# Side-chain swaps in an antibody against AF_2072

The binder, an antibody Fv, covers a mixed surface on UPF0235 protein AF_2072 from Euryarchaeota: hydrophobic strand and helix residues, bordered by loops and charged side chains.

Target sequence: MREAKDGVLISVHVSPGSKEVSFSYDEWRRAVEVRIKSPAKEGKANRELLGIFRQIFGEVELVSGEKSRSKVLKGKRE

Starting design: VH: QVQLVQSGAEVKKPGASVKVSCKASGYSFFISIMHWVRQAPGQGLEWMGYIFPIFGIIKYNEKFRGKATMTSDTSASTAYMELSSLRSDDTAVYYCARDSMDAGGFDYWGQGTTVTVSS VL: DIVMTQSPSTLSASVGDRVTITCKASQDIDDFLAWYQQKPGKAPKLLISDATTLQSGVPSRFSGSGSGTEFTLTISSLQPDDFATYFCQQYYEAPLTFGQGTKLEIK

Backbone model:
């Protein structure tokens, strides 16, 4: 994660179709690995991911990687 | 002004426990990784693990699994490390250190907490 | 575990000398390497991250180079303030590991 002008940028790697929501950290990629329940269907996985991160950051947007497992999110600072 | 302030020196007997605190200020503790590093007298640096509060991630160096327990209190911006069943070879200075995240390395360190284990 | 091996273990040099300290990783760690300076009784201070990136407030006489398995820290003109022990550290994968240290003594 790194600070941006108006928020925090978060590199995320998504694993869909998991039994439970969970987090781990990939030190090499400097990315948060997120296991989510939704299937790999792009709209559903992205919606669940953003919902999880909205609970953490309040406001969050998908900056890049809409159709990729490797994504960059932007969370509002605070 | 990023600052990490650790609890004071401890002298313990073998078999006791100790809990070291690391209070962070000047940055967002909740979204940052905090590492623990030890240094035995006259020795090098040894990574013990980290805590990542926002995601509830705790990673231990396997050497210290069962010996060290890392926790945090986000409302107090404080990380803790408890050492159990202390032995004389646990005598060391224990540092907390902030991960610089995408910038690499540990950019801010606490002043260190000396733990001395003697009979 | 990735083993970080520093050389030399102790180095004596005079003010004004160019000093080079090397660090070898037991496997390819890309550029995921930091250099720290530690003075007696003090916490380590980050000098260089990502093998080559000088940290804010660190004098420009310090530089880092290398990638993969071999890395160097260079002090271009040694100053009295540079007496310390230097550590390299990899953050490519857990467990994160440090070199054993290089003690720099000024003649």
């Amino acid at each position: 994660m790194r600070e941006a002008k108006d928020g925090v940028l978060i590199s995320v790697h998504v694993s869909p179709g998991s039994k439970e929501v969970s987090f781990s950290y990939d030190e090499w990629r400097r990315a948060v690995e997120v296991r989510i329940k939704s299937p790999a269907k792009e709209g559903k996985a992205n919606r669940e991911l953003l919902g999880i991160f909205r609970q953490i950051f309040g406001e969050v947007e998908l900056v890049s990687g809409e159709k990729s497992r490797s994504k960059v999110l932007k969370g509002k600072r605070e | 002004q990023v600052q990490l302030v650790q609890s004071g020196a401890e002298v313990k007997k073998p078999g006791a426990s100790v809990k070291v605190s690391c209070k962070a200020s000047g940055y967002s503790f909740f979204i940052s990784i905090m590492h623990w590093v030890r240094q035995a007298p006259g020795q090098g640096l040894e990574w013990m693990g980290y805590i990542f509060p926002i995601f509830g991630i705790i990673k231990y160096n396997e050497k210290f699994r069962g010996k060290a327990t890392m926790t945090s209190d986000t409302s107090a911006s404080t990380a803790y490390m408890e050492l159990s069943s202390l032995r004389s070879d646990d005598t060391a200075v224990y540092y907390c250190a902030r991960d610089s995240m995408d910038a690499g390395g540990f950019d801010y360190w606490g002043q260190g907490t000396t733990v001395t284990v003697s009979s | 575990d990735i083993v970080m091996t520093q050389s030399p273990s102790t180095l004596s040099a005079s003010v004004g000398d160019r000093v080079t300290i090397t660090c070898k990783a037991s496997q390819d760690i890309d550029d995921f390497l930091a250099w720290y300076q530690q003075k007696p009784g003090k916490a380590p201070k980050l000098l260089i991250s990502d093998a080559t990136t000088l940290q804010s407030g660190v004098p420009s006489r310090f530089s880092g180079s290398g990638s993969g398995t071999e890395f160097t820290l260079t002090i271009s003109s040694l100053q009295p303030d540079d007496f310390a022990t230097y550590f390299c550290q990899q953050y490519y994968e857990a467990p994160l590991t440090f070199g054993q240290g290089t003690k720099l003594e000024i003649k």

All structures and effects on binding here come from computer predictions rather than measurements. Numbering is sequential along each chain. Binder residues are marked VH or VL, and unmarked residues are the target's. Each trial modifies the baseline, the best design so far.

## Trial 1: VH methionine 101 to isoleucine

Problem: Does a branched side chain suit CDR-H3?

Solution: The swap is expected to reduce affinity. Methionine rests against the target's Met1, perhaps helped by its flexibility, but the variant cannot be placed reliably.

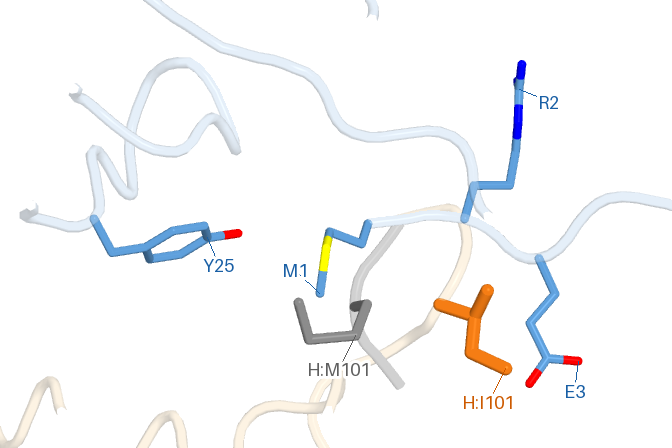
VH methionine 101 (gray) to isoleucine (orange), with target Met1, Arg2 and Tyr25 in blue. The close-ups each come from a single predicted structure, whose polar contacts are dashed; the text follows the consensus of the predictions, so the two can differ.

## Trial 2: VH phenylalanine 55 to methionine

Problem: What if a flexible chain replaces this CDR-H2 ring?

Solution: Predicted affinity falls sharply. Phenylalanine sits among Phe23, Val32, Phe53 and Ile56, a hydrophobic cluster that probably favors a broad, rigid ring. Methionine yields no dependable structure of the complex.

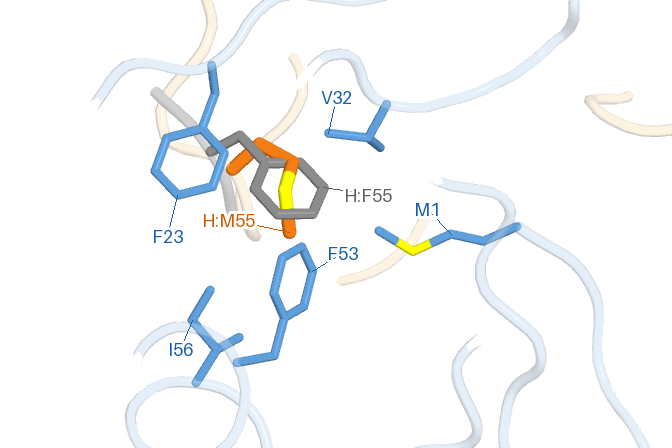
VH phenylalanine 55 to methionine, beside Phe23, Val32, Phe53 and Ile56.

## Trial 3: VH isoleucine 31 to valine, VH methionine 101 to phenylalanine

Problem: What if one hydrophobic residue shrinks while another grows?

Solution: Together they are expected to reduce affinity. The originals touch Val8 and Met1, respectively. The variant's placement is uncertain, and neither swap can be blamed alone.

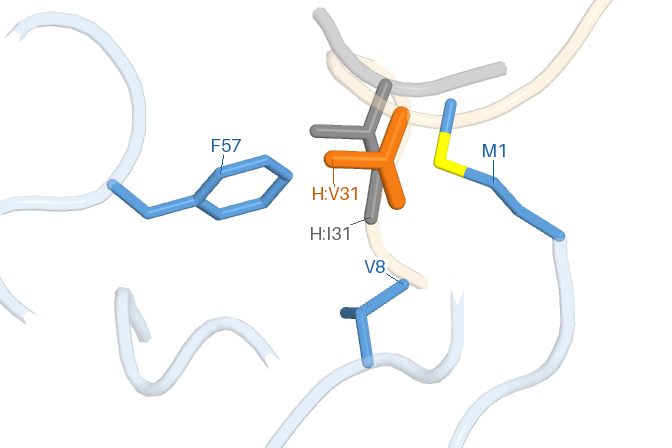
VH isoleucine 31 to valine, near Met1, Val8 and Phe57.

## Trial 4: VH lysine 59 to arginine, VL tyrosine 92 to alanine

Problem: How do a different cation and a deleted ring combine?

Solution: Predicted affinity holds about level, so the baseline stays. Arginine forms a salt bridge with Glu27, which lysine only grazed. Alanine keeps tyrosine's contact with Trp28 and adds a backbone hydrogen bond to it. These gains may offset the missing ring.

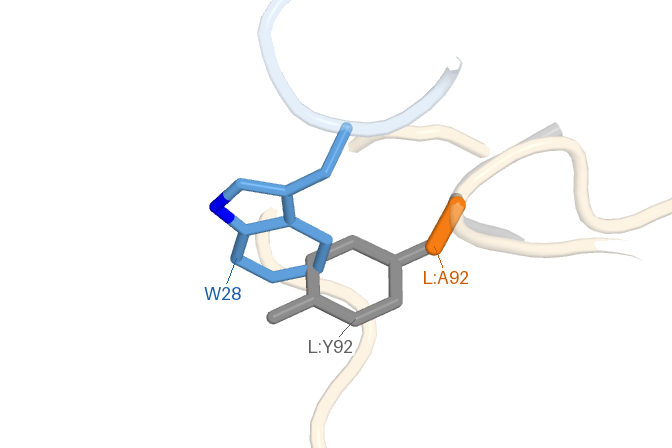
VL tyrosine 92 to alanine, beside Trp28.

## Trial 5: VH isoleucine 33 to leucine

Problem: Does the branch point matter in CDR-H1?

Solution: Little change in affinity is expected, and the swap is set aside. Both isomers lie against Tyr25, apparently offering similar hydrophobic surfaces.

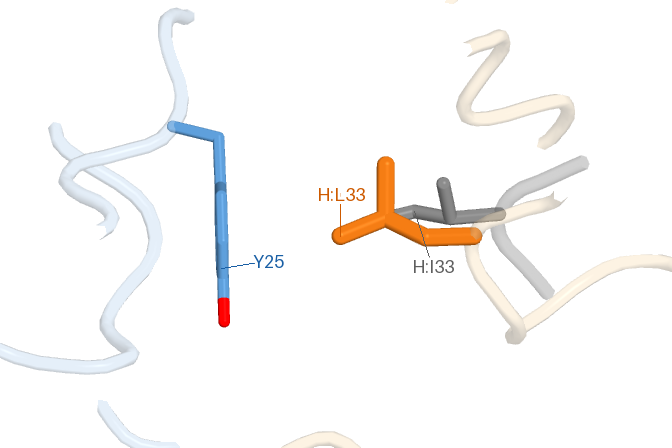
VH isoleucine 33 to leucine, beside Tyr25.

## Trial 6: VH isoleucine 31 to glycine, VH aspartate 102 to asparagine

Problem: What follows from removing a side chain and a charge?

Solution: The pair is expected to reduce affinity greatly. Glycine lacks the side chain that met Val8, and neutral asparagine cannot reproduce aspartate's salt bridge with Arg2. Either loss could matter, as the variant's binding geometry is unresolved.

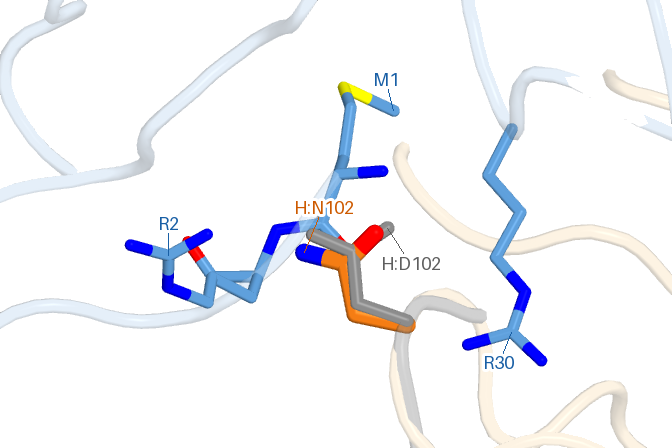
VH aspartate 102 to asparagine, overlaid on the baseline's pose near Met1, Arg2 and Arg30.

## Trial 7: VL phenylalanine 32 to arginine

Problem: Does a positive charge suit this CDR-L1 position?

Solution: The swap is expected to enhance affinity greatly and joins the baseline. Phenylalanine leaned on Trp28, whereas arginine hydrogen-bonds to that residue's backbone and lies against Arg30. These contacts seem to outweigh repulsion between the two arginines.

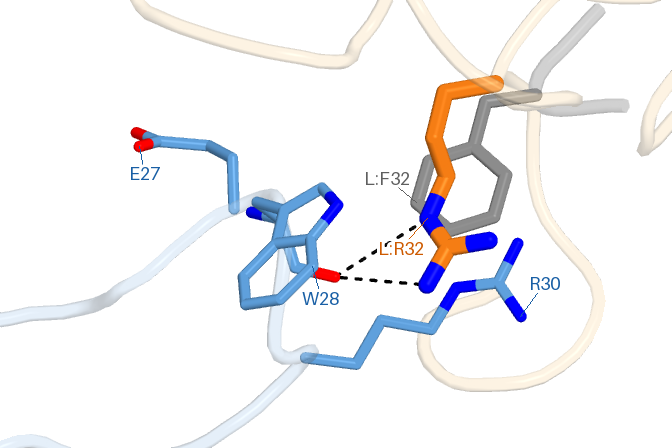
VL phenylalanine 32 to arginine, near Glu27, Trp28 and Arg30.

## Trial 8: VH methionine 101 to phenylalanine, VL arginine 32 to asparagine

Problem: How does an added ring fare alongside a short amide?

Solution: A large drop in affinity is predicted. Phenylalanine keeps methionine's Tyr25 contact and adds Met1 and Arg30. Asparagine hydrogen-bonds to Arg30 but lacks arginine's bond to the Trp28 backbone, a plausible cost that this pairing cannot isolate.

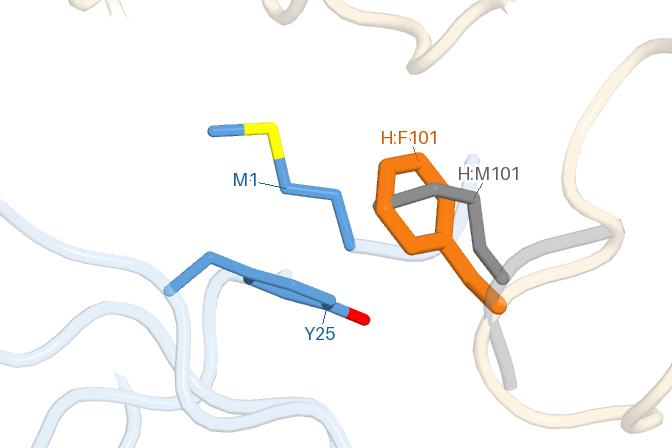
VH methionine 101 to phenylalanine, beside Met1 and Tyr25.

## Trial 9: VL alanine 94 to methionine

Problem: What does a longer side chain do in CDR-L3?

Solution: It is expected to reduce affinity severely. Alanine skims Glu27, while methionine finds no stable partner. VH Tyr50 also loses its Glu27 hydrogen bond and Tyr25 contact, suggesting that the extra bulk disturbs its surroundings.

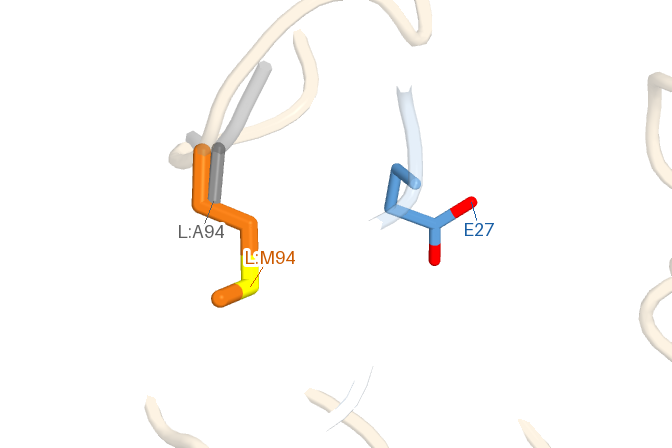
VL alanine 94 to methionine, near Glu27.

## Trial 10: VH phenylalanine 55 to tryptophan, VL tyrosine 92 to tryptophan

Problem: Do larger rings suit these sites?

Solution: Modelled affinity declines. The VH tryptophan meets the same hydrophobic residues as phenylalanine. The VL tryptophan still touches Trp28 but loses tyrosine's backbone hydrogen bond to it. That loss may contribute, though either swap could be responsible.

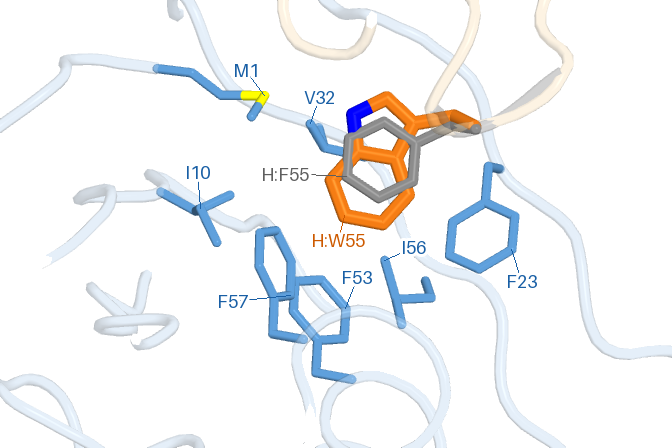
VH phenylalanine 55 to tryptophan, among Met1, Phe23, Val32, Phe53 and Ile56.

## Trial 11: VH phenylalanine 52 to threonine

Problem: How does a small polar residue fare in CDR-H2?

Solution: Much weaker binding is predicted. Phenylalanine spans Met1 and Tyr25, which threonine is probably too short to do, although no trustworthy model of this complex emerges.

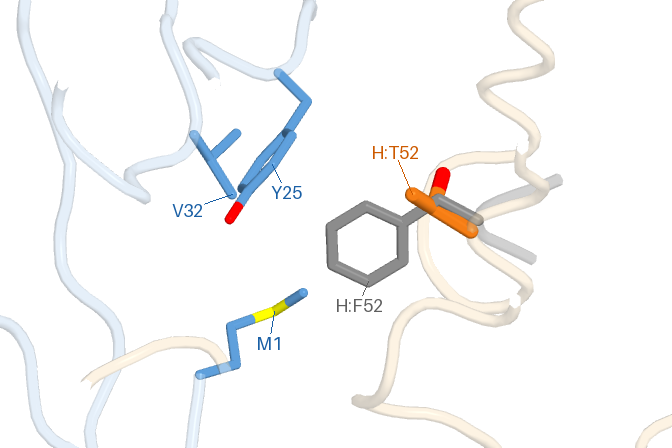
VH phenylalanine 52 to threonine, near Met1, Tyr25 and Val32.

## Trial 12: VH phenylalanine 52 to valine

Problem: What about a small nonpolar residue?

Solution: Valine is also expected to reduce affinity steeply. It only brushes Met1 and loses Tyr25, while VH Ile31 and VH Met101 shed contacts too. Hydrophobicity without the ring's reach appears insufficient.

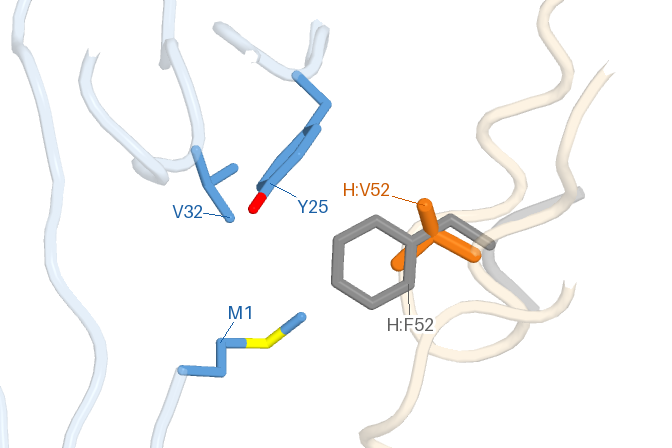
VH phenylalanine 52 to valine, near Met1, Tyr25 and Val32.

## Trial 13: VL arginine 32 to leucine

Problem: What if this position turns aliphatic?

Solution: Predicted affinity drops. Leucine rests on Trp28 but gives up arginine's backbone hydrogen bond and Arg30 contact. Considered with phenylalanine and asparagine, this suggests a preference for a long hydrogen-bond donor.

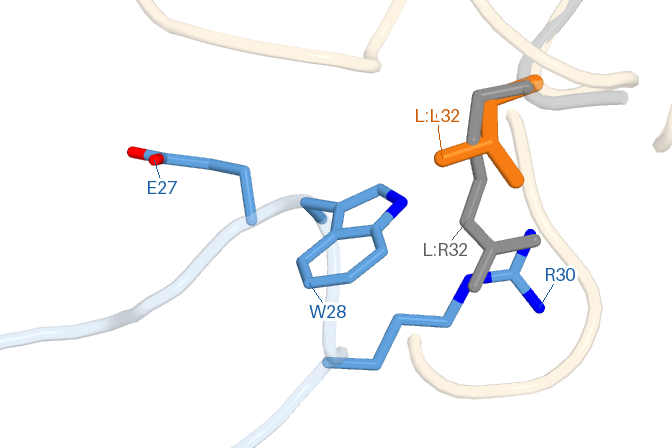
VL arginine 32 to leucine, near Glu27, Trp28 and Arg30.

## Trial 14: VH isoleucine 31 to tryptophan

Problem: Does a bulky aromatic suit CDR-H1?

Solution: The swap is expected to reduce affinity. Tryptophan retains isoleucine's Met1 and Val8 contacts and reaches Phe57 and Arg77, but VH Phe55 loses Met1. The wider reach may come at the expense of existing packing.

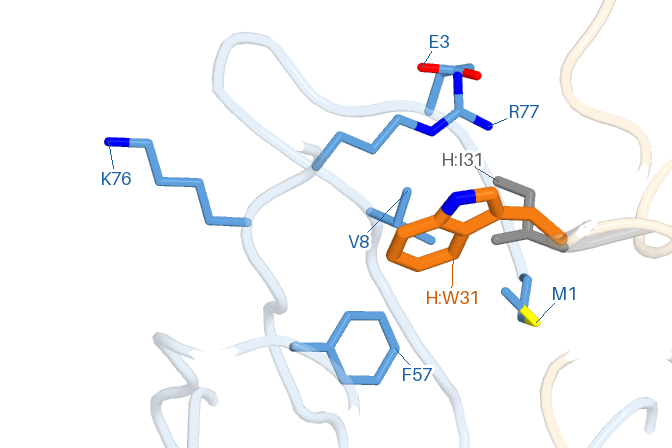
VH isoleucine 31 to tryptophan, among Met1, Val8, Phe57 and Arg77.

## Trial 15: VH isoleucine 54 to alanine

Problem: What does trimming this CDR-H2 side chain do?

Solution: It is expected to enhance affinity, and alanine enters the baseline. Isoleucine pressed against Ile56 and Phe57, which alanine hardly reaches. VH Phe30 now meets Ile56 and VH Ile31 meets Phe57, so trimming may let neighbors settle against the helix.

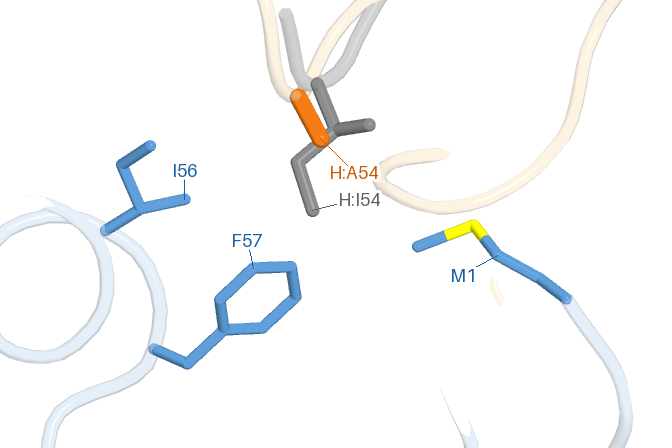
VH isoleucine 54 to alanine, near Met1, Ile56 and Phe57.

## Trial 16: VL aspartate 30 to leucine

Problem: What if a CDR-L1 acid becomes hydrophobic?

Solution: Computed affinity is essentially unchanged, and aspartate stays. Leucine makes fuller contact with Trp28, which aspartate only skirted, but this brings no evident advantage.

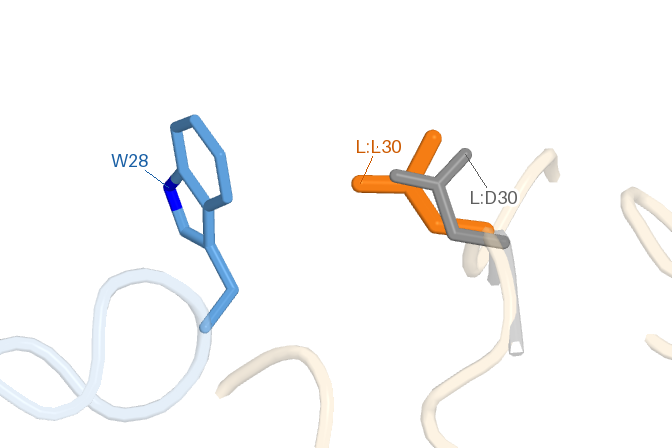
VL aspartate 30 to leucine, beside Trp28.

## Trial 17: VH aspartate 102 to tyrosine

Problem: How does a polar ring compare with this CDR-H3 acid?

Solution: Lower affinity is expected. Tyrosine touches and hydrogen-bonds to Arg2, but aspartate's salt bridge and its bond to the Met1 backbone disappear. A compact negative group seems the better match.

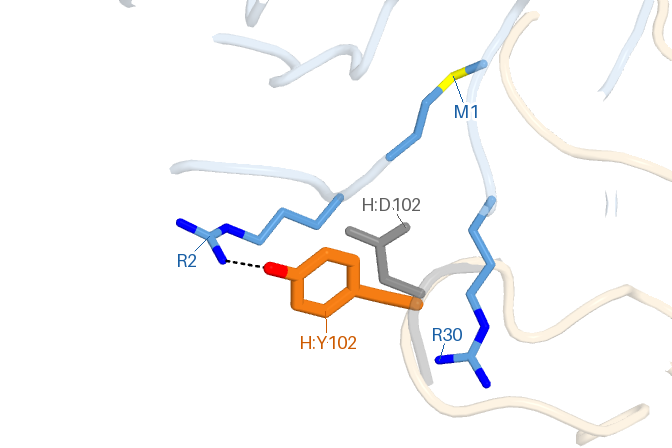
VH aspartate 102 to tyrosine, near Met1, Arg2 and Arg30.

## Trial 18: VH isoleucine 33 to methionine, VL tyrosine 91 to glutamate

Problem: How do a flexible chain and a new acid combine?

Solution: The pair is expected to enhance affinity, and both swaps are kept. Methionine lies on Tyr25 as isoleucine did. Glutamate, like tyrosine, only grazes the target around Glu27 and Arg30. The contacts do not explain the gain, and neither swap earns sole credit.

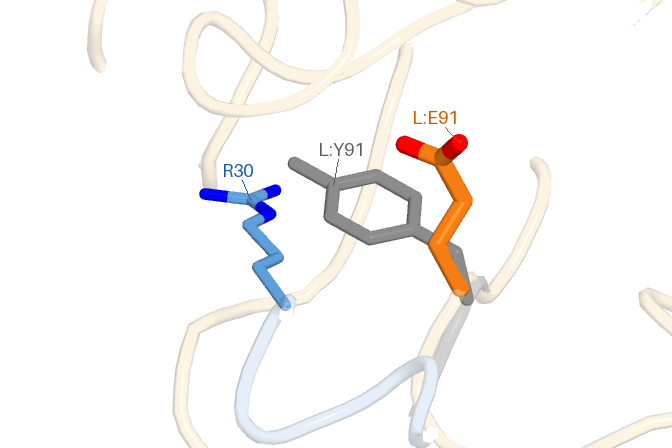
VL tyrosine 91 to glutamate, near Arg30.

## The best design

The design from trial 18 is best overall, with far higher predicted affinity than the start. It carries VH Met33, VH Ala54, VL Arg32 and VL Glu91.

Final design: VH: QVQLVQSGAEVKKPGASVKVSCKASGYSFFISMMHWVRQAPGQGLEWMGYIFPAFGIIKYNEKFRGKATMTSDTSASTAYMELSSLRSDDTAVYYCARDSMDAGGFDYWGQGTTVTVSS VL: DIVMTQSPSTLSASVGDRVTITCKASQDIDDRLAWYQQKPGKAPKLLISDATTLQSGVPSRFSGSGSGTEFTLTISSLQPDDFATYFCQQEYEAPLTFGQGTKLEIK

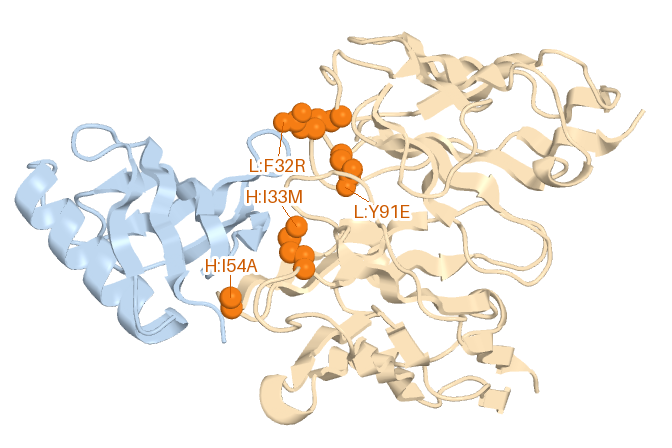
The final complex, with the target pale blue, the binder pale orange and changed side chains as orange spheres.

## What this target wants

The predictions favor a hydrophobic center, with VH Phe55 in the cluster around Phe23, Val32 and Phe53, and VH Phe52 across Met1 and Tyr25. Medium-sized nonpolar residues at VH 31, 33 and 101 surround these rings, and VH 54 does better small.

Around that center, they favor specific polar partners: VH Asp102 for Arg2, and a long donor, VL Arg32, for the Trp28 backbone. The final model also pairs VH Tyr50 with Glu27, VL Asp50 with Arg30, and VL Tyr92 with Trp28.

They argue against removing either central ring, neutralizing VH 102, or adding bulk at VH 31 or VL 94.